# Shaping a Nanobody Against a Bacterial Phosphotransferase

Our target is a phosphotransferase from the Desulfovibrionaceae family of bacteria, or possibly one domain of it. The site lies on its helices, where a hydrophobic, aromatic patch sits beside an acidic edge.

Here is the target: MSKDNMKKSRFVIDESLRGLIPYFVVHQFDELEIMEKSLKDGNLEEVSRLGHSLKGAAANFCLDPLSKLGVAIQDVSKLGMTDALGSLVAKYRDYLEELKKMQD

And here is our starting nanobody: EVQLVESGGGVVQPGGSLRLSCAASGFTSSGSVESWVRQAPGKGPEWVSYIGVSSGRTYYADSVKGRFTISRDNSKNTLYLQMNSLRPEDTALYYCARWNQKTNTLDSSSQGTLVTVSS

This is the structural model for those sequences.
């Protein structure tokens, strides 16, 4: 499998929540789609709101790296730093794909 | 106080069908019921299906895909789960659940409806 340098995953799954991680993933992909459209439309207020929502949801699922990413998205949106925001939103997708693969 | 009331559980043979319903009763904040979660004896909770409140998109756990169908009747504030081709592994307490936007948590009833699939 991974000779493409597999790094240890950044997520440690709380075993009591493992059966609910698929729900979190599908819910957050819906939220990510809205965020991507909002960014394309220049609606940074909505991106900030969605970053705040991601922060809280990920914290409740004990997914700390994703919660920190939500904070970063919220903060960067408020500052209007659109290029940096695009990179953070791309990371949001990457993190969700990582979580999705861990369900196997 | 908000109550989520599931119904439609029962005992069926393998290959049988059941339709679960979940209605909100009492005072309901603006949250919608949007997920089914199940818990088999001695196991942790397992997400089964989701319907997006705005998008209407449906999602299913791999273990039920093709056999279960989630739907929602907004005029009745009722969530449904049509369960076909039931297997003994589907035996569980089934709960409806909603995402609480204020607390960022998944809220569910404490009762559930029991589905037993056995010969």
């Amino acid at each position: 499998m991974s000779k493409d340098n597999m790094k240890k995953s950044r997520f440690v799954i709380d075993e009591s929540l493992r059966g609910l991680i698929p729900y979190f993933v599908v819910h957050q992909f819906d939220e990510l789609e809205i965020m991507e459209k909002s960014l394309k439309d220049g609606n940074l207020e909505e991106v900030s709101r969605l970053g705040h929502s991601l922060k809280g949801a990920a914290a409740n699922f004990c997914l700390d790296p994703l919660s920190k990413l939500g904070v970063a998205i919220q903060d960067v949106s408020k500052l209007g730093m659109t290029d940096a925001l695009g990179s953070l939103v791309a990371k949001y997708r990457d993190y969700l794909e990582e979580l999705k693969k861990m369900q196997d | 106080e908000v109550q989520l009331v599931e119904s439609g559980g029962g005992v069926v043979q393998p290959g049988g069908s059941l339709r679960l319903s979940c209605a909100a009763s009492g005072f309901t904040s603006s949250g919608s019921v949007e997920s089914w979660v199940r818990q088999a004896p001695g196991k942790g909770p397992e997400w089964v299906s989701y319907i997006g409140v705005s998008s209407g998109r449906t999602y299913y756990a791999d273990s039920v895909k093709g056999r279960f169908t989630i739907s929602r009747d907004n005029s009745k504030n009722t969530l449904y789960l049509q369960m076909n081709s039931l297997r003994p592994e589907d035996t569980a307490l089934y709960y409806c659940a909603r995402w609480n936007q204020k607390t960022n948590t998944l809220d569910s009833s404490s009762q559930g409806t029991l589905v037993t699939v056995s010969s």

Every structure and every effect on binding comes from computation, not experiment. Numbering runs sequentially along each chain, without an antibody scheme.

The target's patch includes Leu20, Tyr23, Phe24, Val26 and Phe61, with His27 and Asn60 nearby, while Asp30 and Glu33 form the acidic edge. In each round, we look at edits to the best nanobody so far, which we call the reference.

## Round 1: Ser29Phe/Arg57Ile

We begin with Ser29Phe/Arg57Ile. The binder's Ser29 has no steady partner, while its Arg57 forms salt bridges with target Asp30 and Glu33.

Predicted affinity decreases sharply, so the start remains our reference. The variant cannot be placed reliably, but isoleucine has no charge to offer those acids, which is a plausible cause. The phenylalanine may also contribute.

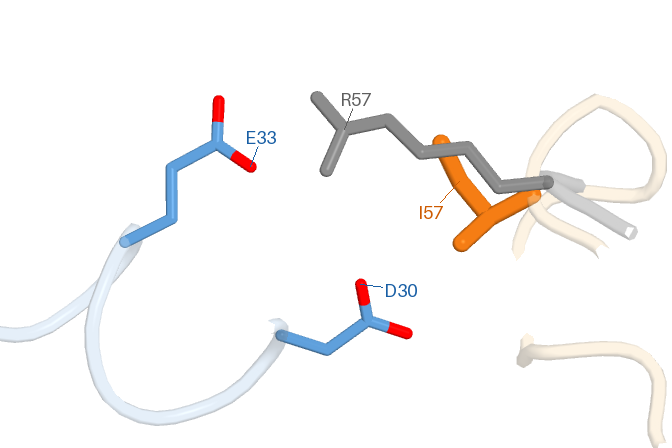
Arg57Ile is overlaid on the earlier pose, with the old side chain gray, the new one orange, and target Asp30 and Glu33 blue. Here and below, any dashes link polar atoms that lie close in one sampled model; only those that persist from model to model count as bonds in the text.

## Round 2: Tyr50Arg/Leu106Ile

Next comes Tyr50Arg/Leu106Ile. Binder Tyr50 lies against target Tyr23, Val26 and His27, and binder Leu106 also meets that Tyr23.

Predicted binding is weaker, and we keep neither edit. The new contacts are uncertain, though a charged arginine may sit poorly on this largely nonpolar surface.

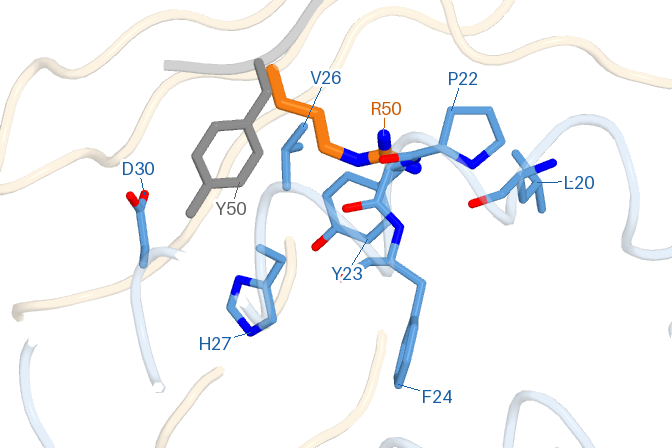
Tyr50Arg is overlaid on the earlier pose near target Tyr23, Val26 and His27.

## Round 3: Arg57Tyr/Tyr59Ser

Arg57Tyr/Tyr59Ser changes the arginine paired with the target's acids, along with a tyrosine that touches target Val26 and hydrogen-bonds to Asp30.

Predicted affinity decreases, and the reference stands. With no trustworthy structure, we can only infer that losing the charge, the ring against Val26, or both loosens this edge.

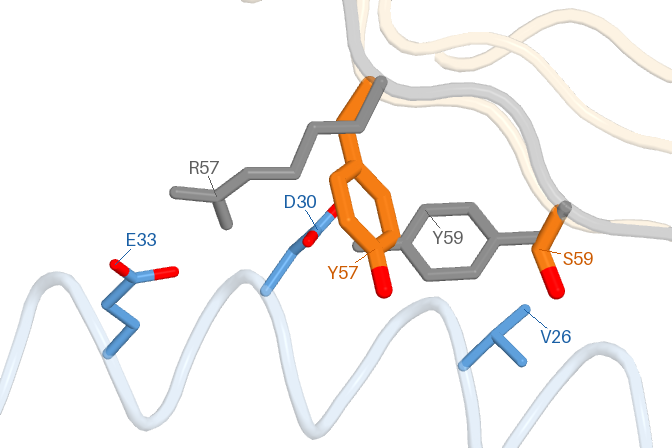
Arg57Tyr/Tyr59Ser is set on the earlier pose beside target Val26, Asp30 and Glu33.

## Round 4: Glu34Asp/Val53Lys

Now consider Glu34Asp/Val53Lys. Neither original binder residue makes steady contact with the target.

Predicted affinity increases, and this variant becomes the reference. Binder Asp34 only grazes target Tyr23 and His27, and binder Lys53 just reaches target Asp30. A positive charge near the acidic edge may help, but such light contacts do not really explain the gain.

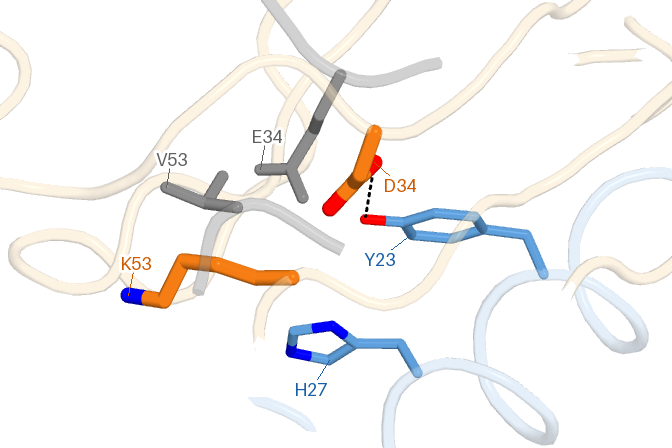
Glu34Asp/Val53Lys appears with target Tyr23 and His27.

## Round 5: Asp34Thr/Tyr50Arg

Asp34Thr/Tyr50Arg replaces that lightly engaged aspartate and binder Tyr50, which now hydrogen-bonds to target Asp30 besides covering Tyr23, Val26 and His27.

Predicted binding is much weaker, so both edits are dropped. No dependable pose emerges. Arginine at binder position 50 has now appeared in two losses, which suggests a poor fit without isolating it.

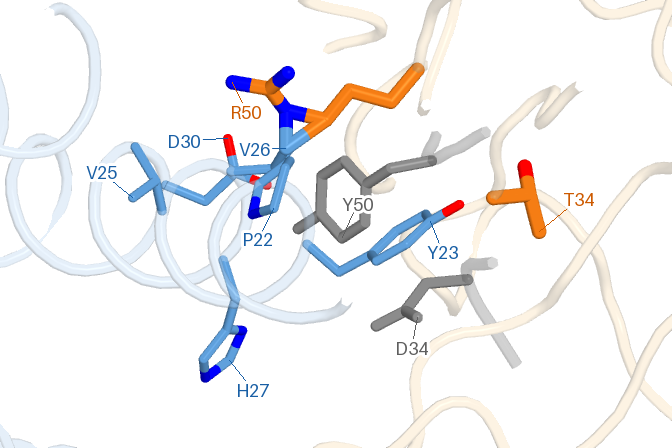
Asp34Thr/Tyr50Arg is shown among target Tyr23, Val26, His27 and Asp30.

## Round 6: Ser35Thr/Arg57Phe

With Ser35Thr/Arg57Phe, the edits fall on a serine resting against target Tyr23 and an arginine that now pairs with target Glu33 alone.

The result is a large decrease in predicted affinity, and the reference holds. The geometry is unresolved, but phenylalanine cannot form a salt bridge, and threonine's extra methyl might crowd the target's ring.

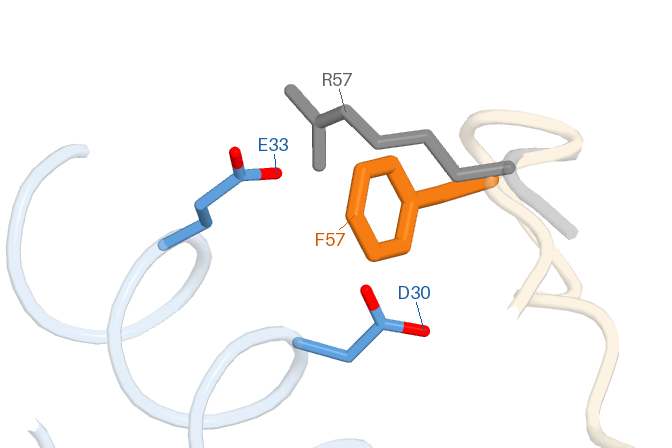
Arg57Phe is placed on the earlier pose near target Asp30 and Glu33.

## Round 7: Tyr50Asn/Asn104Ser

Tyr50Asn/Asn104Ser spans the site. Binder Tyr50 meets target Tyr23, Val26, His27 and Asp30. Binder Asn104 lies against target Ser53, Gly56 and Ala57, with a backbone hydrogen bond to Asn60.

Predicted binding is far weaker, and we set the pair aside. Both replacements are shorter and may fall short of their partners, although the model gives no clear arrangement.

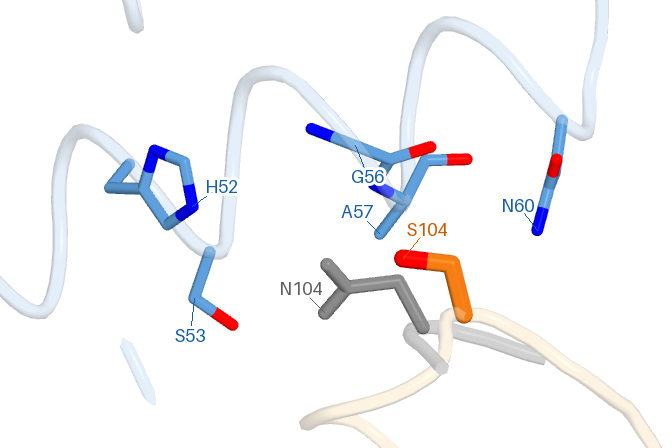
Asn104Ser is shown with target Ser53, Gly56, Ala57 and Asn60.

## Round 8: Ser35Lys/Gln101Lys

What about Ser35Lys/Gln101Lys? Binder Ser35 sits against target Tyr23, and binder Gln101 brushes target Glu31.

Predicted affinity decreases steeply, leaving the reference unchanged. We cannot locate the lysines with confidence. My guess is that a long, charged chain fits badly where a small serine meets the target's ring.

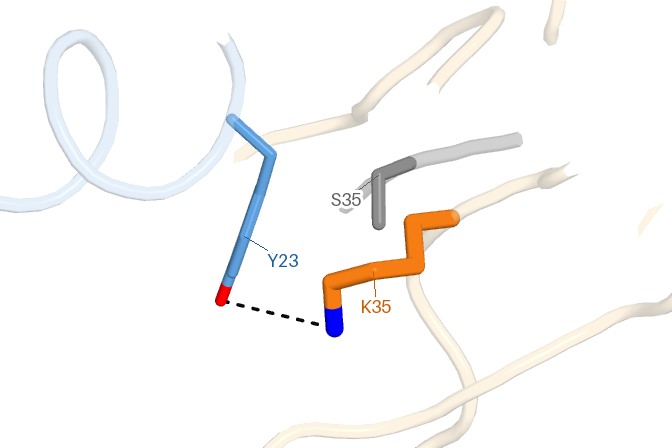
Ser35Lys appears beside target Tyr23.

## Round 9: Tyr50Asn/Thr105Pro

In Tyr50Asn/Thr105Pro, the tyrosine is the one contacting target Tyr23, Val26, His27 and Asp30, and the threonine only skims target Asn60.

Predicted binding is much weaker, and neither edit stays. The pose is uncertain. Asparagine may again lack reach, while proline could distort the binder loop that carries Asn104.

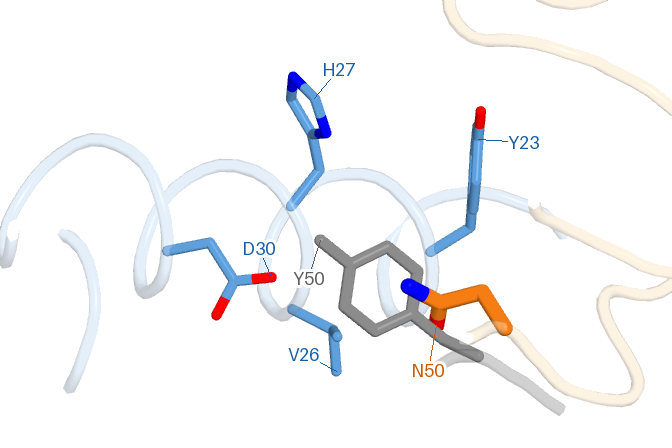
Tyr50Asn is drawn with target Tyr23, Val26, His27 and Asp30.

## Round 10: Arg57Ser/Leu106Gln

Arg57Ser/Leu106Gln involves two kinds of contact: the arginine's salt bridge to target Glu33, and the leucine's packing against target Tyr23.

We see a large decrease in predicted affinity and keep the reference. No reliable complex is available, but serine gives up the charge and glutamine puts a polar amide into a hydrophobic contact. Either could be costly.

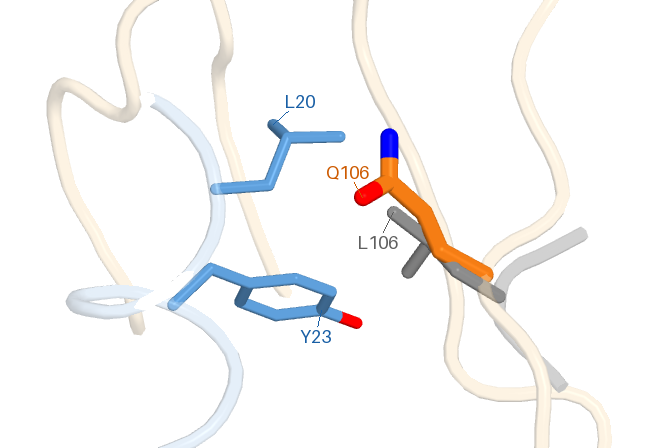
Leu106Gln is shown near target Leu20 and Tyr23.

## Round 11: Tyr50Gln/Trp99Tyr

Tyr50Gln/Trp99Tyr changes two central aromatics. Binder Tyr50 contacts target Tyr23, Val26, His27 and Asp30, while binder Trp99 covers target Tyr23, His27, Ala57 and Phe61.

Predicted binding is stronger, and we have a new reference. Gln50 holds on to target Tyr23 and Val26, and Tyr99 meets target Tyr23 and Phe24.

The whole nanobody also shifts. Its Lys53 and Ser54 gain hydrogen bonds to target Asp30, while its Val37 and Pro45 leave target Leu20 and its Trp47 loses a backbone hydrogen bond to target Gly19. The gain may come from this trade toward the acidic edge, though we cannot credit either edit alone.

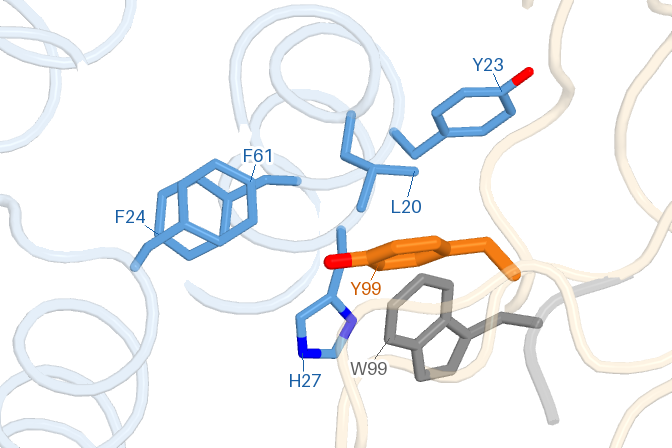
Trp99Tyr is shown near target Tyr23, Phe24, His27 and Phe61, with the earlier binder laid onto the variant's pose.

## Round 12: Tyr59Asn/Tyr99Trp

From here we try Tyr59Asn/Tyr99Trp. Binder Tyr59 now rests on target Val26 and Phe29, and binder Tyr99 on target Tyr23 and Phe24.

Predicted affinity decreases greatly, so the reference stays. The new contacts cannot be trusted. Since earlier references accommodate Trp99, I suspect the loss of the ring at binder position 59.

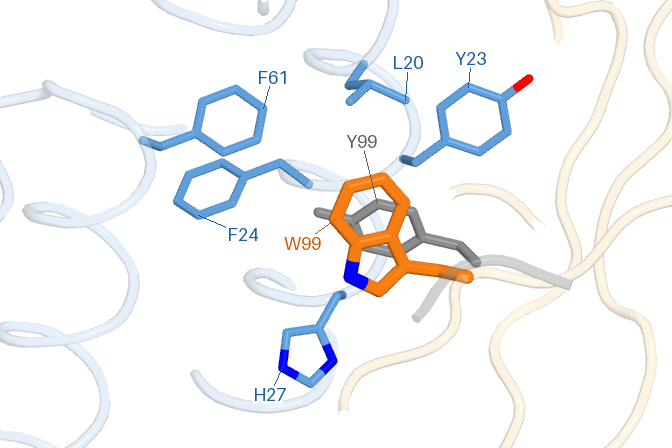
Tyr99Trp is overlaid on the earlier pose among target Leu20, Tyr23, Phe24 and Phe61.

## Round 13: Arg57Ser/Tyr99Pro

Arg57Ser/Tyr99Pro replaces the binder's partner for target Glu33 and its ring against target Tyr23 and Phe24.

Predicted binding is far weaker, and we carry neither edit forward. There is no convincing pose, but losing a salt bridge and an aromatic contact together probably undermines both parts of the interface.

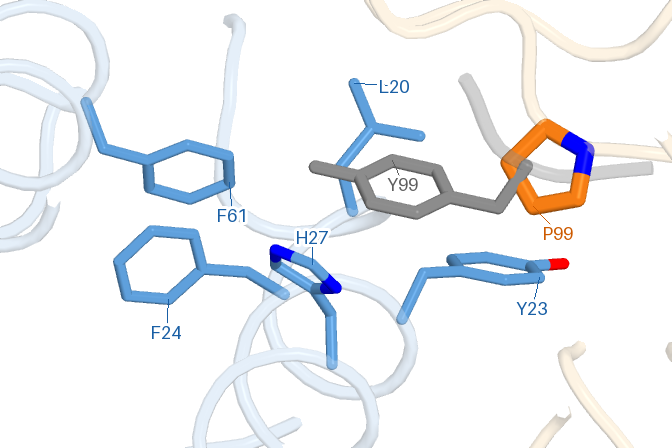
Tyr99Pro is set on the earlier pose near target Tyr23, Phe24 and His27.

## Round 14: Arg57Tyr/Tyr99Trp

Arg57Tyr/Tyr99Trp edits the same two binder residues, the arginine at target Glu33 and the tyrosine at target Tyr23 and Phe24.

Predicted affinity decreases sharply, and the reference remains. Again the placement is uncertain. Every replacement of Arg57 so far accompanies a loss, which points to its charge, although a second edit is always present.

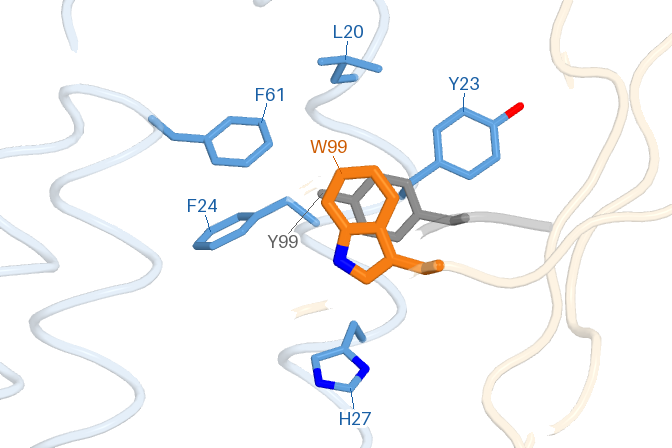
Tyr99Trp appears with target Leu20, Tyr23, Phe24, His27 and Phe61.

## Round 15: Tyr99Trp/Gln101Gly

Now take Tyr99Trp/Gln101Gly. Binder Tyr99 contacts target Tyr23 and Phe24, and binder Gln101 leans on target His27.

Predicted affinity increases, and both edits enter the reference. Trp99 spreads across target Leu20, Tyr23, Phe24, His27 and Phe61, while Gly101 hardly meets that histidine. Binder Val37 picks up target Tyr23, and binder Asn104 gains contact with target Phe24 and a hydrogen bond to the backbone of Ala57.

Glycine may give the loop room to seat the larger ring. Notice that Tyr99Trp also appears in two losses, so the accompanying edit matters.

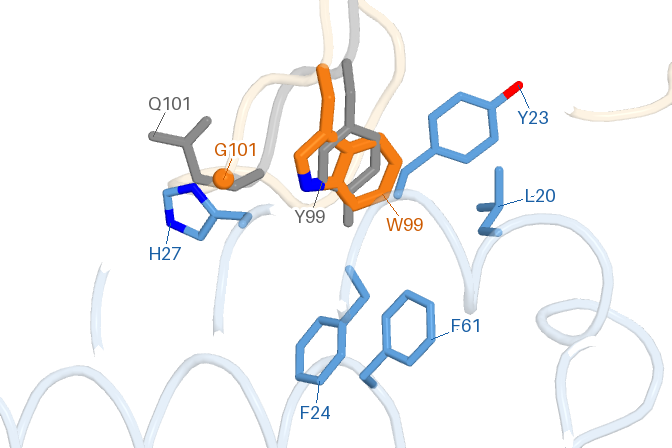
Tyr99Trp/Gln101Gly is shown with target Leu20, Tyr23, Phe24, His27 and Phe61.

## Round 16: Gln50Arg/Asn104Gly

Next is Gln50Arg/Asn104Gly. Binder Gln50 touches target Tyr23 and Val26. Binder Asn104 lies against target Phe24 and Phe61, and hydrogen-bonds to Asn60 and the Ala57 backbone.

Predicted binding is much weaker, so we retain the reference. We lack a reliable structure, but glycine has no side chain for those contacts, and arginine at position 50 is already suspect.

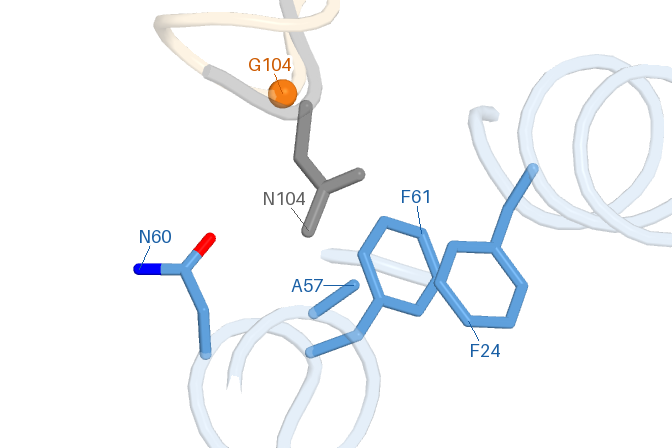
Asn104Gly is overlaid on the earlier pose beside target Phe24, Ala57, Asn60 and Phe61.

## Round 17: Ile51Leu/Asn104Tyr

Ile51Leu/Asn104Tyr changes an isoleucine that only grazes target Val26, and the asparagine nestled among target Phe24, Ala57, Asn60 and Phe61.

A large decrease in predicted affinity rules out the pair. The new contacts are unclear, though tyrosine may be too bulky to reproduce the amide's hydrogen bonds.

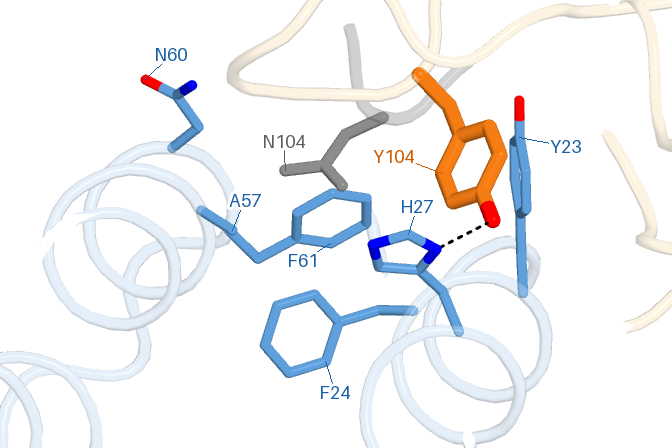
Asn104Tyr is drawn among target Phe24, Ala57, Asn60 and Phe61.

## Round 18: Ser35Met/Gly101Pro

Ser35Met/Gly101Pro enlarges two small binder residues, the serine against target Tyr23 and the glycine brushing target His27.

Predicted binding is far weaker, and the reference stands. Met35 still meets target Tyr23, Pro101 has no steady partner, and the nanobody shifts. It regains its early contacts with target Leu20 and Gly19 through Val37, Pro45 and Trp47. However, its Val37 leaves target Tyr23, and its Trp99 leaves target Leu20 and Phe24. Added bulk or a stiffer loop may unseat the tryptophan.

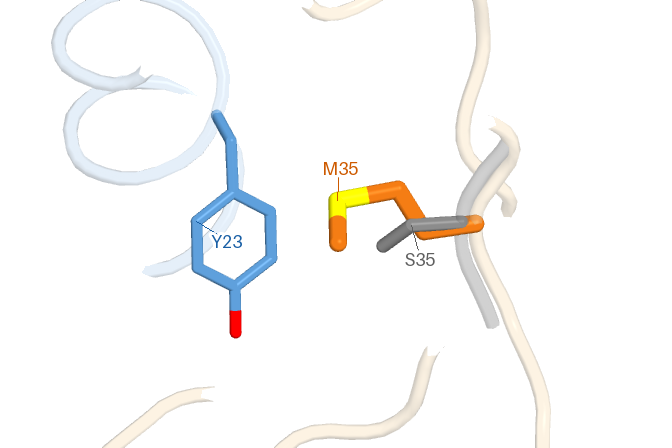
Ser35Met is shown beside target Tyr23, with the earlier binder laid onto the variant's pose.

## What This Target Wants

The best design overall comes from round 15: EVQLVESGGGVVQPGGSLRLSCAASGFTSSGSVDSWVRQAPGKGPEWVSQIGKSSGRTYYADSVKGRFTISRDNSKNTLYLQMNSLRPEDTALYYCARWNGKTNTLDSSSQGTLVTVSS

It differs from the start by Glu34Asp/Tyr50Gln/Val53Lys/Gln101Gly. Its predicted binding is much stronger, and its interface is modelled with confidence.

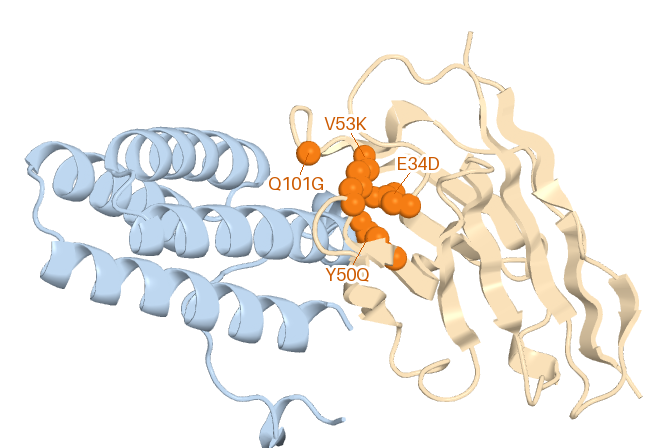
The whole complex shows the target in pale blue and the binder in pale orange, with side chains that differ from the start as orange spheres.

On the hydrophobic patch, the predictions favor a large aromatic at binder position 99, with tryptophan reaching furthest when paired with Gly101. The binder's Ser35, Val37, Trp47, Gln50 and Leu106 gather around target Tyr23, and its Asn104 offers a compact amide to target Ala57 and Asn60.

At the acidic edge, they favor positive charge and hydrogen-bond donors. Binder Arg57 pairs with target Glu33, while binder Lys53, Ser54 and Ser55 hydrogen-bond to target Asp30, partly through backbone. Alongside, binder Tyr59 covers target Val26 and Phe29.

Because the edits come in pairs, each warning is an inference. Still, the predictions favor binders that avoid removing the charge at 57 or the ring at 59, placing arginine or asparagine at 50, enlarging Ser35, replacing Asn104 or Leu106, or putting proline in the loop that carries Trp99.